# Mutating a nanobody against a DUF465 domain-containing protein

The nanobody covered a surface made of the target's N-terminal loop, the helix that follows it and a short patch of a later helix, where methionine, isoleucine and leucine side chains lay among charged ones. The target was a DUF465 domain-containing protein from Pseudomonadota. All structures and binding effects described here were computed, and none was measured.

Target sequence: MRMNVDTDHPAANEPMPAQMRLSILKDRHRALDRELIDLQLQPLADQLHIRRLKREKLRLRDAIEFLKDEIVPDIDA

Starting nanobody: QVQLQESGGGLVQPGGSLTLSCAASGYTLSTSNVGWFRQAPGKENEGVAAIFPSSGSTTYADSVKGRFTISRDNAKDTVYLRMNSLKPEDTAIYYCASLRIGPNLQIQPLYWGQGTQVTVSS

Predicted complex (target, then binder):
């Protein structure tokens, strides 16, 4: 059975292009970085929430560095 | 049941412009990562542009940067791709997709539209 969610789309089972994956992760990391800066300036900010965001930011950084090692964006010819 | 639908494709001359639209039923695009992708015959799927839900941040493939603009109208729950200065190499089927960052930080396409054809030819 093929459906537009998973099975009948020509690219449904293809991996996400590596450059797009990198860009998405970088944008999320930037967004978290800005959010954390703003939250850490607020005296009543939810500290459990801040800790969760910091953990996500670290995981994103590691994933971004791993994905950069898999991509060869510019090669000297 | 979730359905994404692209529209706005067509035949255009080099240097021309088109605006593609992506709408959803059974799903909310305004709270999702949404990406535009394209696939030309015989080529791999290429990510073109994406928009982030909370900040409205955008990202573009180098091949379209400066020519394409992704945007979102939250009142209509619709995502757009404005394509300017079109070239023959932009010819492809264009798809919108909702994207999730999964638990292992993989990017997971959840839903794809059926696609809309863009043809750039003189």
């Amino acid at each position: 059975m093929r459906m537009n969610v998973d099975t009948d789309h020509p690219a449904a089972n293809e991996p996400m292009p590596a450059q797009m994956r990198l860009s998405i992760l970088k944008d999320r990391h930037r967004a978290l970085d800005r959010e954390l800066i703003d939250l850490q300036l607020q005296p009543l900010a939810d500290q459990l929430h801040i800790r969760r965001l910091k953990r996500e930011k670290l995981r994103l950084r590691d994933a971004i560095e791993f994905l950069k090692d898999e991509i060869v964006p510019d090669i000297d010819a | 049941q979730v359905q994404l639908q692209e529209s706005g494709g067509g035949l255009v001359q080099p240097g021309g412009s088109l605006t593609l639209s992506c709408a959803a039923s059974g799903y909310t695009l305004s709270t999702s990562n949404v990406g535009w992708f394209r696939q030309a015959p015989g080529k791999e799927n290429e990510g073109v542009a994406a928009i982030f839900p909370s900040s409205g941040s955008t990202t573009y493939a180098d091949s379209v940067k400066g020519r394409f603009t992704i945007s979102r109208d939250n009142a209509k729950d619709t995502v757009y791709l404005r394509m300017n200065s079109l070239k023959p190499e932009d010819t492809a089927i264009y798809y919108c997709a909702s994207l999730r960052i999964g638990p292992n930080l993989q990017i997971q396409p959840l839903y794809w539209g059926q696609g809309t054809q863009v043809t750039v030819s003189s």

Nanobody residues are numbered sequentially, without an antibody numbering scheme. Each trial mutated the current lead, initially the starting nanobody, and was compared with it.

## Trial 1: phenylalanine in place of Ala50, methionine in place of Ile107

Ala50 in CDR2 rested on target Met20, while Ile107 in CDR3 lay against target Met16, Arg21, Ile24 and Leu25. The pair ranked lower and was dropped. No reliable pose emerged, so crowding at either site was only a possibility.

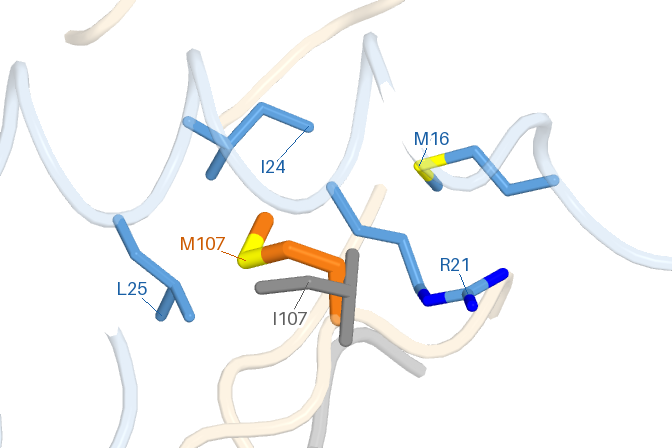
Methionine in place of Ile107 is shown by target Met16, Arg21, Ile24 and Leu25, with the old side chain gray, the new one orange and target residues blue. Dashes in these pictures mark polar contacts in a single prediction; the text counts only contacts that most of the models share.

## Trial 2: asparagine in place of Ile107

This mutation put a polar amide where isoleucine met that largely hydrophobic patch. Predicted affinity was lower, and Ile107 stayed. The pose was uncertain, but an amide would probably shed water there without finding good hydrogen-bond partners.

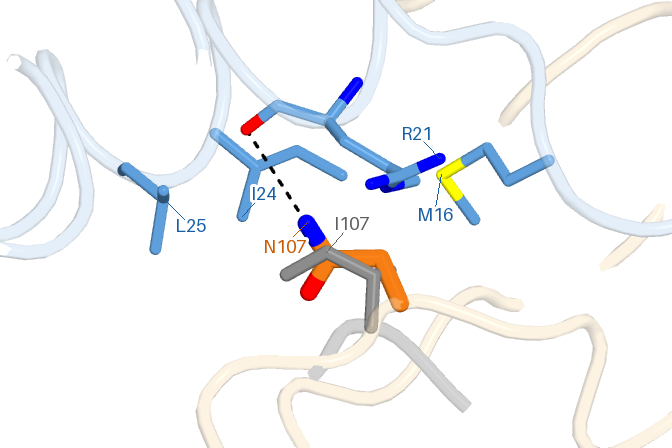
Asparagine in place of Ile107 is shown by target Met16, Arg21, Ile24 and Leu25.

## Trial 3: histidine in place of Ile101

Ile101 in CDR3 touched target Ile24, Leu25 and Arg28. Histidine was predicted to diminish binding and was set aside. Its contacts could not be established, though a flat, polar ring plausibly suited these aliphatic neighbors less well.

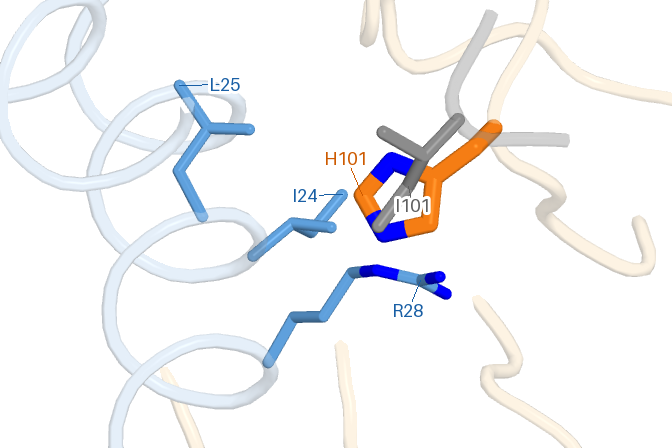
Histidine in place of Ile101 is shown by target Ile24, Leu25 and Arg28.

## Trial 4: arginine in place of Ile107, phenylalanine in place of Pro109

Ile107 occupied the patch around target Arg21, whereas Pro109, also in CDR3, had no steady contact. The variant ranked lower and was discarded. It had no dependable pose; repulsion between the arginines was conceivable, but neither mutation was isolated.

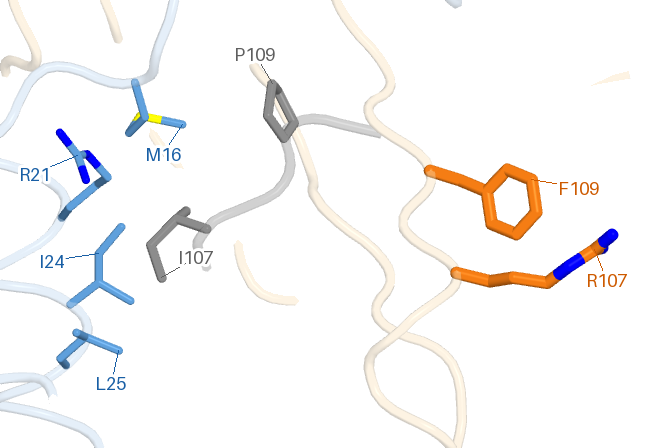
Arginine in place of Ile107 and phenylalanine in place of Pro109 are overlaid on the earlier pose, with target Met16, Arg21, Ile24 and Leu25.

## Trial 5: arginine in place of Ser57, tryptophan in place of Pro103

Ser57 in CDR2 had no lasting contact, and Pro103 in CDR3 made a backbone hydrogen bond with target Arg59. Predicted affinity was about the same, so the current lead stood. Neither new side chain could be placed confidently.

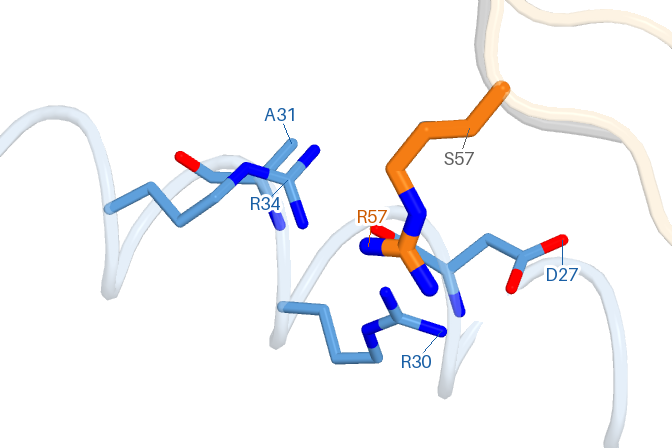
Arginine in place of Ser57 is overlaid on the earlier pose, with target Asp27, Arg30, Ala31 and Arg34.

## Trial 6: asparagine in place of Ser54

Ser54 in CDR2 made no consistent target contact. The mutant ranked about level and was not kept. Asn54 hydrogen-bonded to target Asp27 and touched Ala31, and binder Ser55 also bonded to Asp27. These contacts did not explain the flat result.

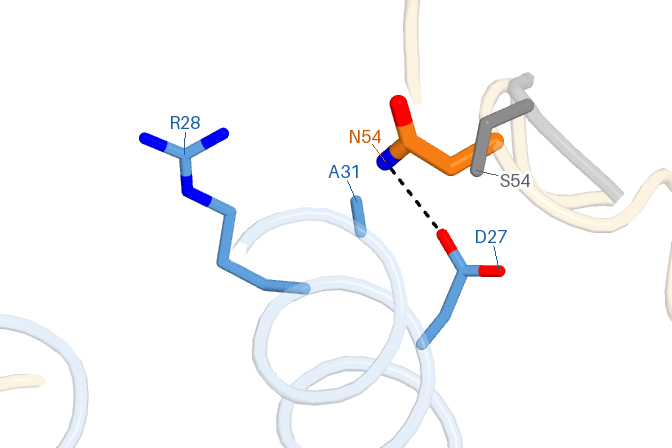
Asparagine in place of Ser54 is shown by target Asp27, Arg28 and Ala31, with the old binder overlaid on the new pose.

## Trial 7: valine in place of Ile107

This mutation shortened the side chain facing target Met16, Arg21, Ile24 and Leu25. Predicted affinity hardly moved, and isoleucine remained. Although the pose was unresolved, valine probably preserved enough of the branched, nonpolar shape.

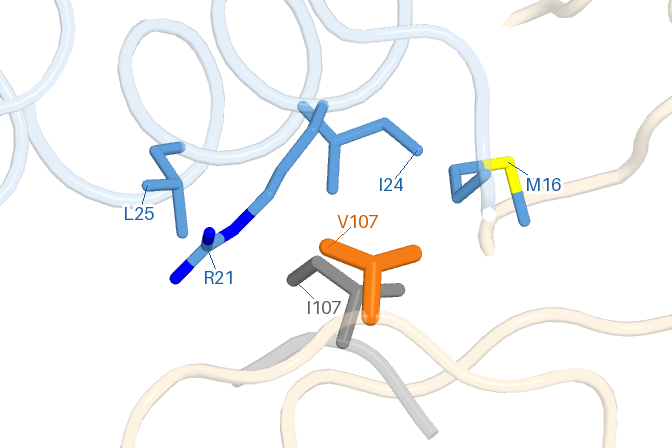
Valine in place of Ile107 is shown by target Met16, Arg21, Ile24 and Leu25.

## Trial 8: phenylalanine in place of Leu110

Leu110 in CDR3 only grazed target Val5. Phenylalanine left the ranking essentially unchanged and was not adopted. No trustworthy pose was obtained; the position may have been too peripheral to matter.

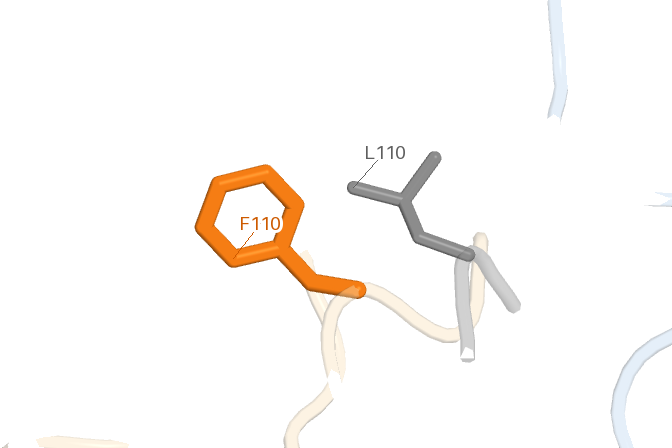
Phenylalanine in place of Leu110 is shown, with no target residue close enough to draw.

## Trial 9: alanine in place of Phe52, methionine in place of Leu105

Phe52 in CDR2 lay against target Ile24 and Asp27, and Leu105 in CDR3 against target Arg59, Leu60 and Ala63. Together the mutations were predicted to boost binding greatly, and the variant became the current lead.

Ala52 touched only Asp27, while Met105 kept leucine's partners. Binder Asn33 now reached target Ile24, and framework Phe37 met target Ala11. Framework Asn45 exchanged its Ala11 contact for a hydrogen bond to the backbone of target Pro10. Removing the ring may have let the helix settle, or flexible methionine may have fitted better; their contributions could not be separated.

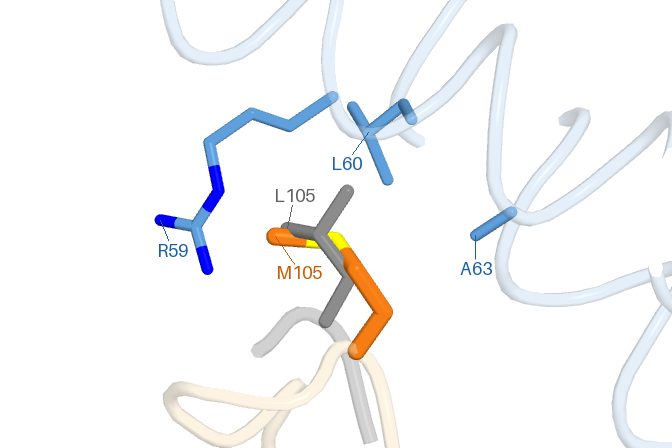
Methionine in place of Leu105 is shown by target Arg59, Leu60 and Ala63.

## Trial 10: proline in place of Leu99

Leu99 in CDR3 rested on target Met16. With proline, predicted affinity was lower, and leucine was retained. Pro99 touched target Met16 and Ile24, and binder Asn45 gained a backbone hydrogen bond with target Glu14. However, binder Phe37 lost target Ala11, and binder Gln39 and Asn45 lost their contacts with target Pro10. Proline's rigid backbone may have shifted how the target's loop was held.

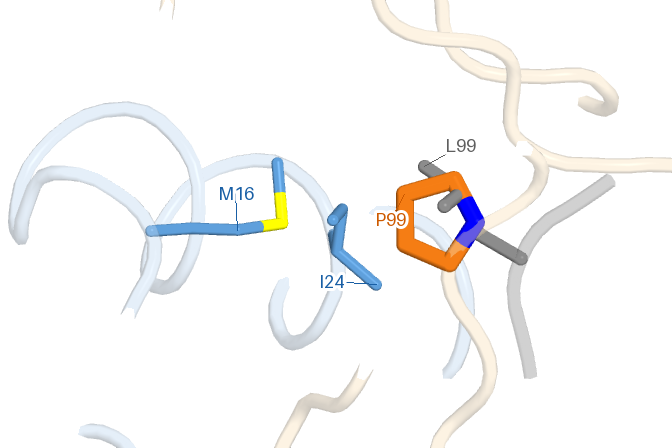
Proline in place of Leu99 is shown by target Met16 and Ile24.

## Trial 11: valine in place of Ile107

In the current lead, Ile107 still touched target Met16, Arg21, Ile24 and Leu25. Valine again ranked about the same and was not carried forward. It kept these partners except Leu25, suggesting that this contact was dispensable here.

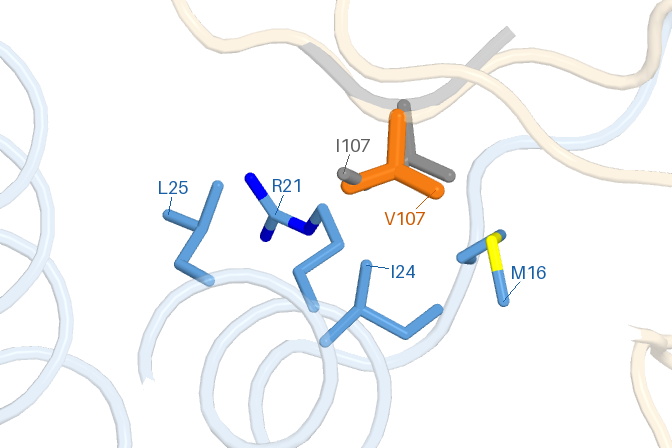
Valine in place of Ile107 is shown by target Met16, Arg21, Ile24 and Leu25.

## Trial 12: asparagine in place of Ser54

Ser54 now brushed target Asp27, Ala31 and Arg34. Predicted affinity was higher with asparagine, which entered the current lead. Asn54 made side-chain and backbone hydrogen bonds with Asp27 and rested against Ala31. An amide donor suits a carboxylate, and the contrast with trial 6 suggested that the benefit depended on Ala52, Met105 or both.

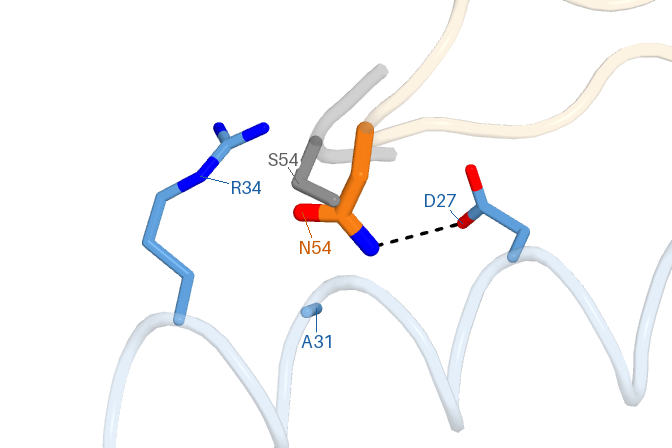
Asparagine in place of Ser54 is shown by target Asp27, Ala31 and Arg34.

## Trial 13: isoleucine in place of Thr59

Thr59 in CDR2 contacted target Met20. The mutation was predicted to diminish binding and was dropped. Ile59 reached target Gln19 and Ser23 as well, while target Ala11 gained binder Asn45 and lost binder Pro109. Despite the broader contact, a larger nonpolar group may have suited this partly polar spot poorly.

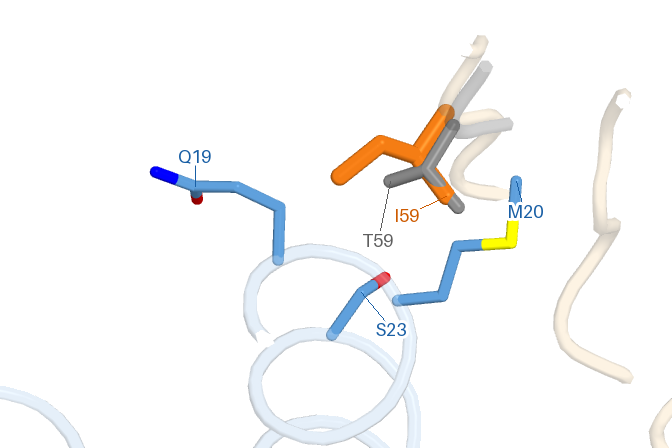
Isoleucine in place of Thr59 is shown by target Gln19, Met20 and Ser23.

## Trial 14: lysine in place of Ala52, isoleucine in place of Thr59

Ala52 touched target Asp27, and Thr59 target Met20. This combination ranked lower, leaving the current lead intact. Lys52 hydrogen-bonded to target Ser23 and lay along Ile24 and Asp27, Ile59 met target Met20 and Ser23, and binder Trp112 gained target Ala11. Since Ile59 alone had ranked lower, lysine was not necessarily responsible.

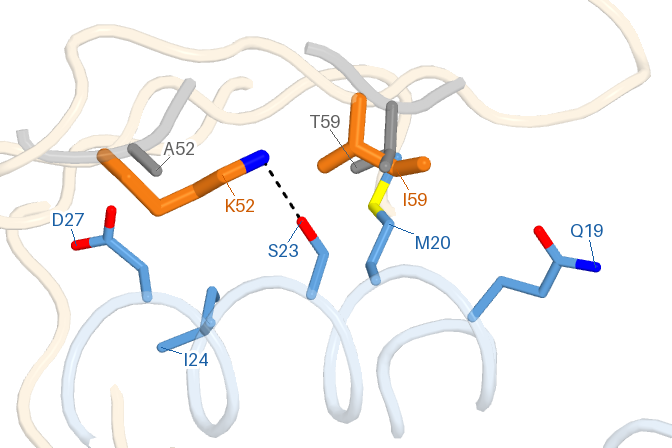
Lysine in place of Ala52 and isoleucine in place of Thr59 are shown by target Gln19, Met20, Ser23, Ile24 and Asp27.

## Trial 15: leucine in place of Ser57, tyrosine in place of Ile107

Ser57 skimmed target Ser23, while Ile107 held its patch around target Met16 and Ile24. Predicted affinity was far lower, and both mutations were discarded. No convincing pose resulted. Tyrosine may have been too bulky, although an effect of Leu57 could not be excluded.

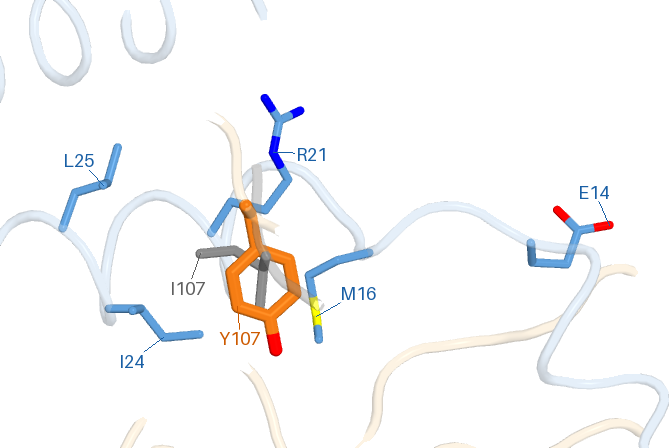
Tyrosine in place of Ile107 is shown by target Glu14, Met16, Arg21, Ile24 and Leu25.

## Trial 16: leucine in place of Pro109

Pro109 had come to rest on target Ala11 and Ala12. The ranking stayed much the same, so proline remained. Leu109 touched only Ala11, binder Gln39 lost target Pro10, and binder Gly113 lost its backbone hydrogen bond with target His9. Why these losses cost so little was unclear.

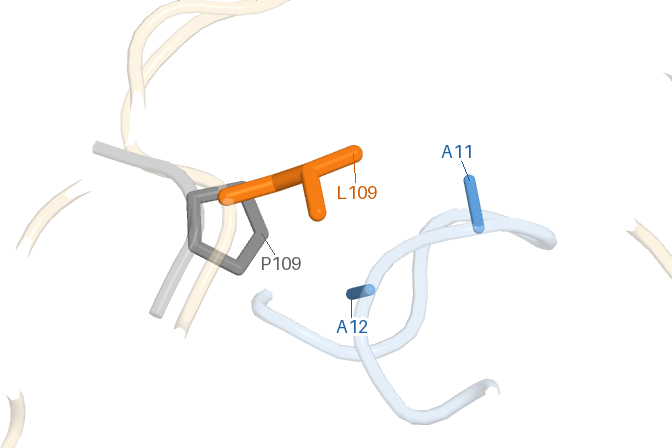
Leucine in place of Pro109 is shown by target Ala11 and Ala12.

## Trial 17: serine in place of Asn54, asparagine in place of Leu99

Asn54 hydrogen-bonded to target Asp27 and touched Ala31, while Leu99 covered target Met16. The pair was predicted to diminish binding sharply and was rejected. The pose was uncertain. Restoring serine undid the gain of trial 12, and the steeper fall suggested an added cost from a polar amide beside Met16.

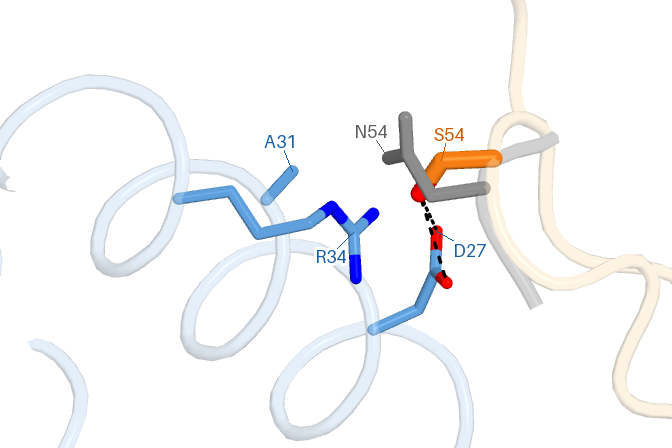
Serine in place of Asn54 is shown by target Asp27, Ala31 and Arg34.

## Trial 18: valine in place of Pro53

Pro53 in CDR2 made only glancing contact with target Asp27. The valine mutant ranked higher and became the current lead. Its contact was equally marginal and did not explain the gain; a freer backbone may have helped position binder Asn54 and Ser55.

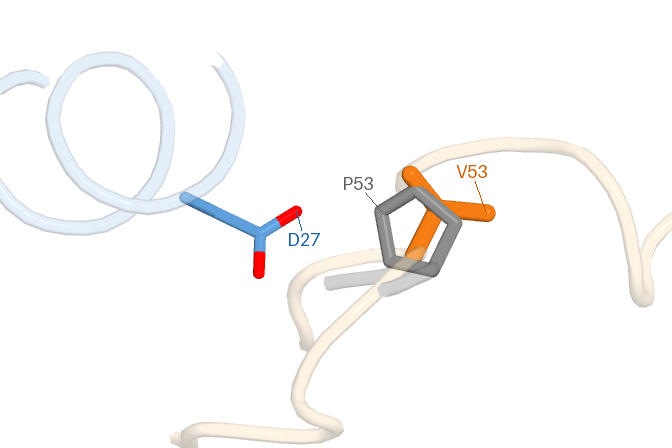
Valine in place of Pro53 is shown by target Asp27.

## The final design

The best design carried Ala52, Val53, Asn54 and Met105. It ranked far higher than the start, with moderate confidence in its predicted interface.

Final nanobody: QVQLQESGGGLVQPGGSLTLSCAASGYTLSTSNVGWFRQAPGKENEGVAAIAVNSGSTTYADSVKGRFTISRDNAKDTVYLRMNSLKPEDTAIYYCASLRIGPNMQIQPLYWGQGTQVTVSS

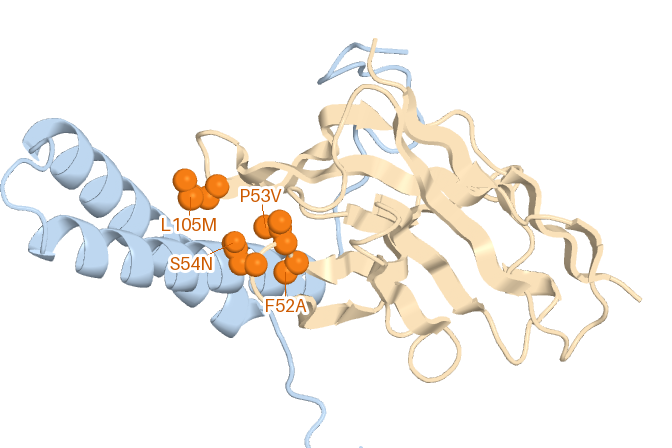
The whole final complex is shown with the target pale blue, the binder pale orange and side chains differing from the start as orange spheres.

## What this target wants from a binder

The predictions favored aliphatic side chains at binder positions 99, 101 and 107, covering target Met16, Ile24 and Leu25: leucine, isoleucine, and isoleucine or valine, respectively. At target Asp27 they favored hydrogen bonding from binder Asn54, supported by Ser55, with valine at 53. Small Ala52 was favored jointly with Met105, which lay against target Arg59, Leu60 and Ala63. Binder Ala50 and Thr59 covered target Met20, while framework Phe37, Asn45, Tyr95 and Trp112 held the target's N-terminal loop, although these framework positions were never varied.

The predictions argued against proline at 99, histidine at 101, asparagine at 107 and isoleucine at 59. Asparagine at 99 and methionine, arginine or tyrosine at 107 were also suspect, but appeared only alongside other mutations. Additional contacts alone did not reliably raise predicted affinity.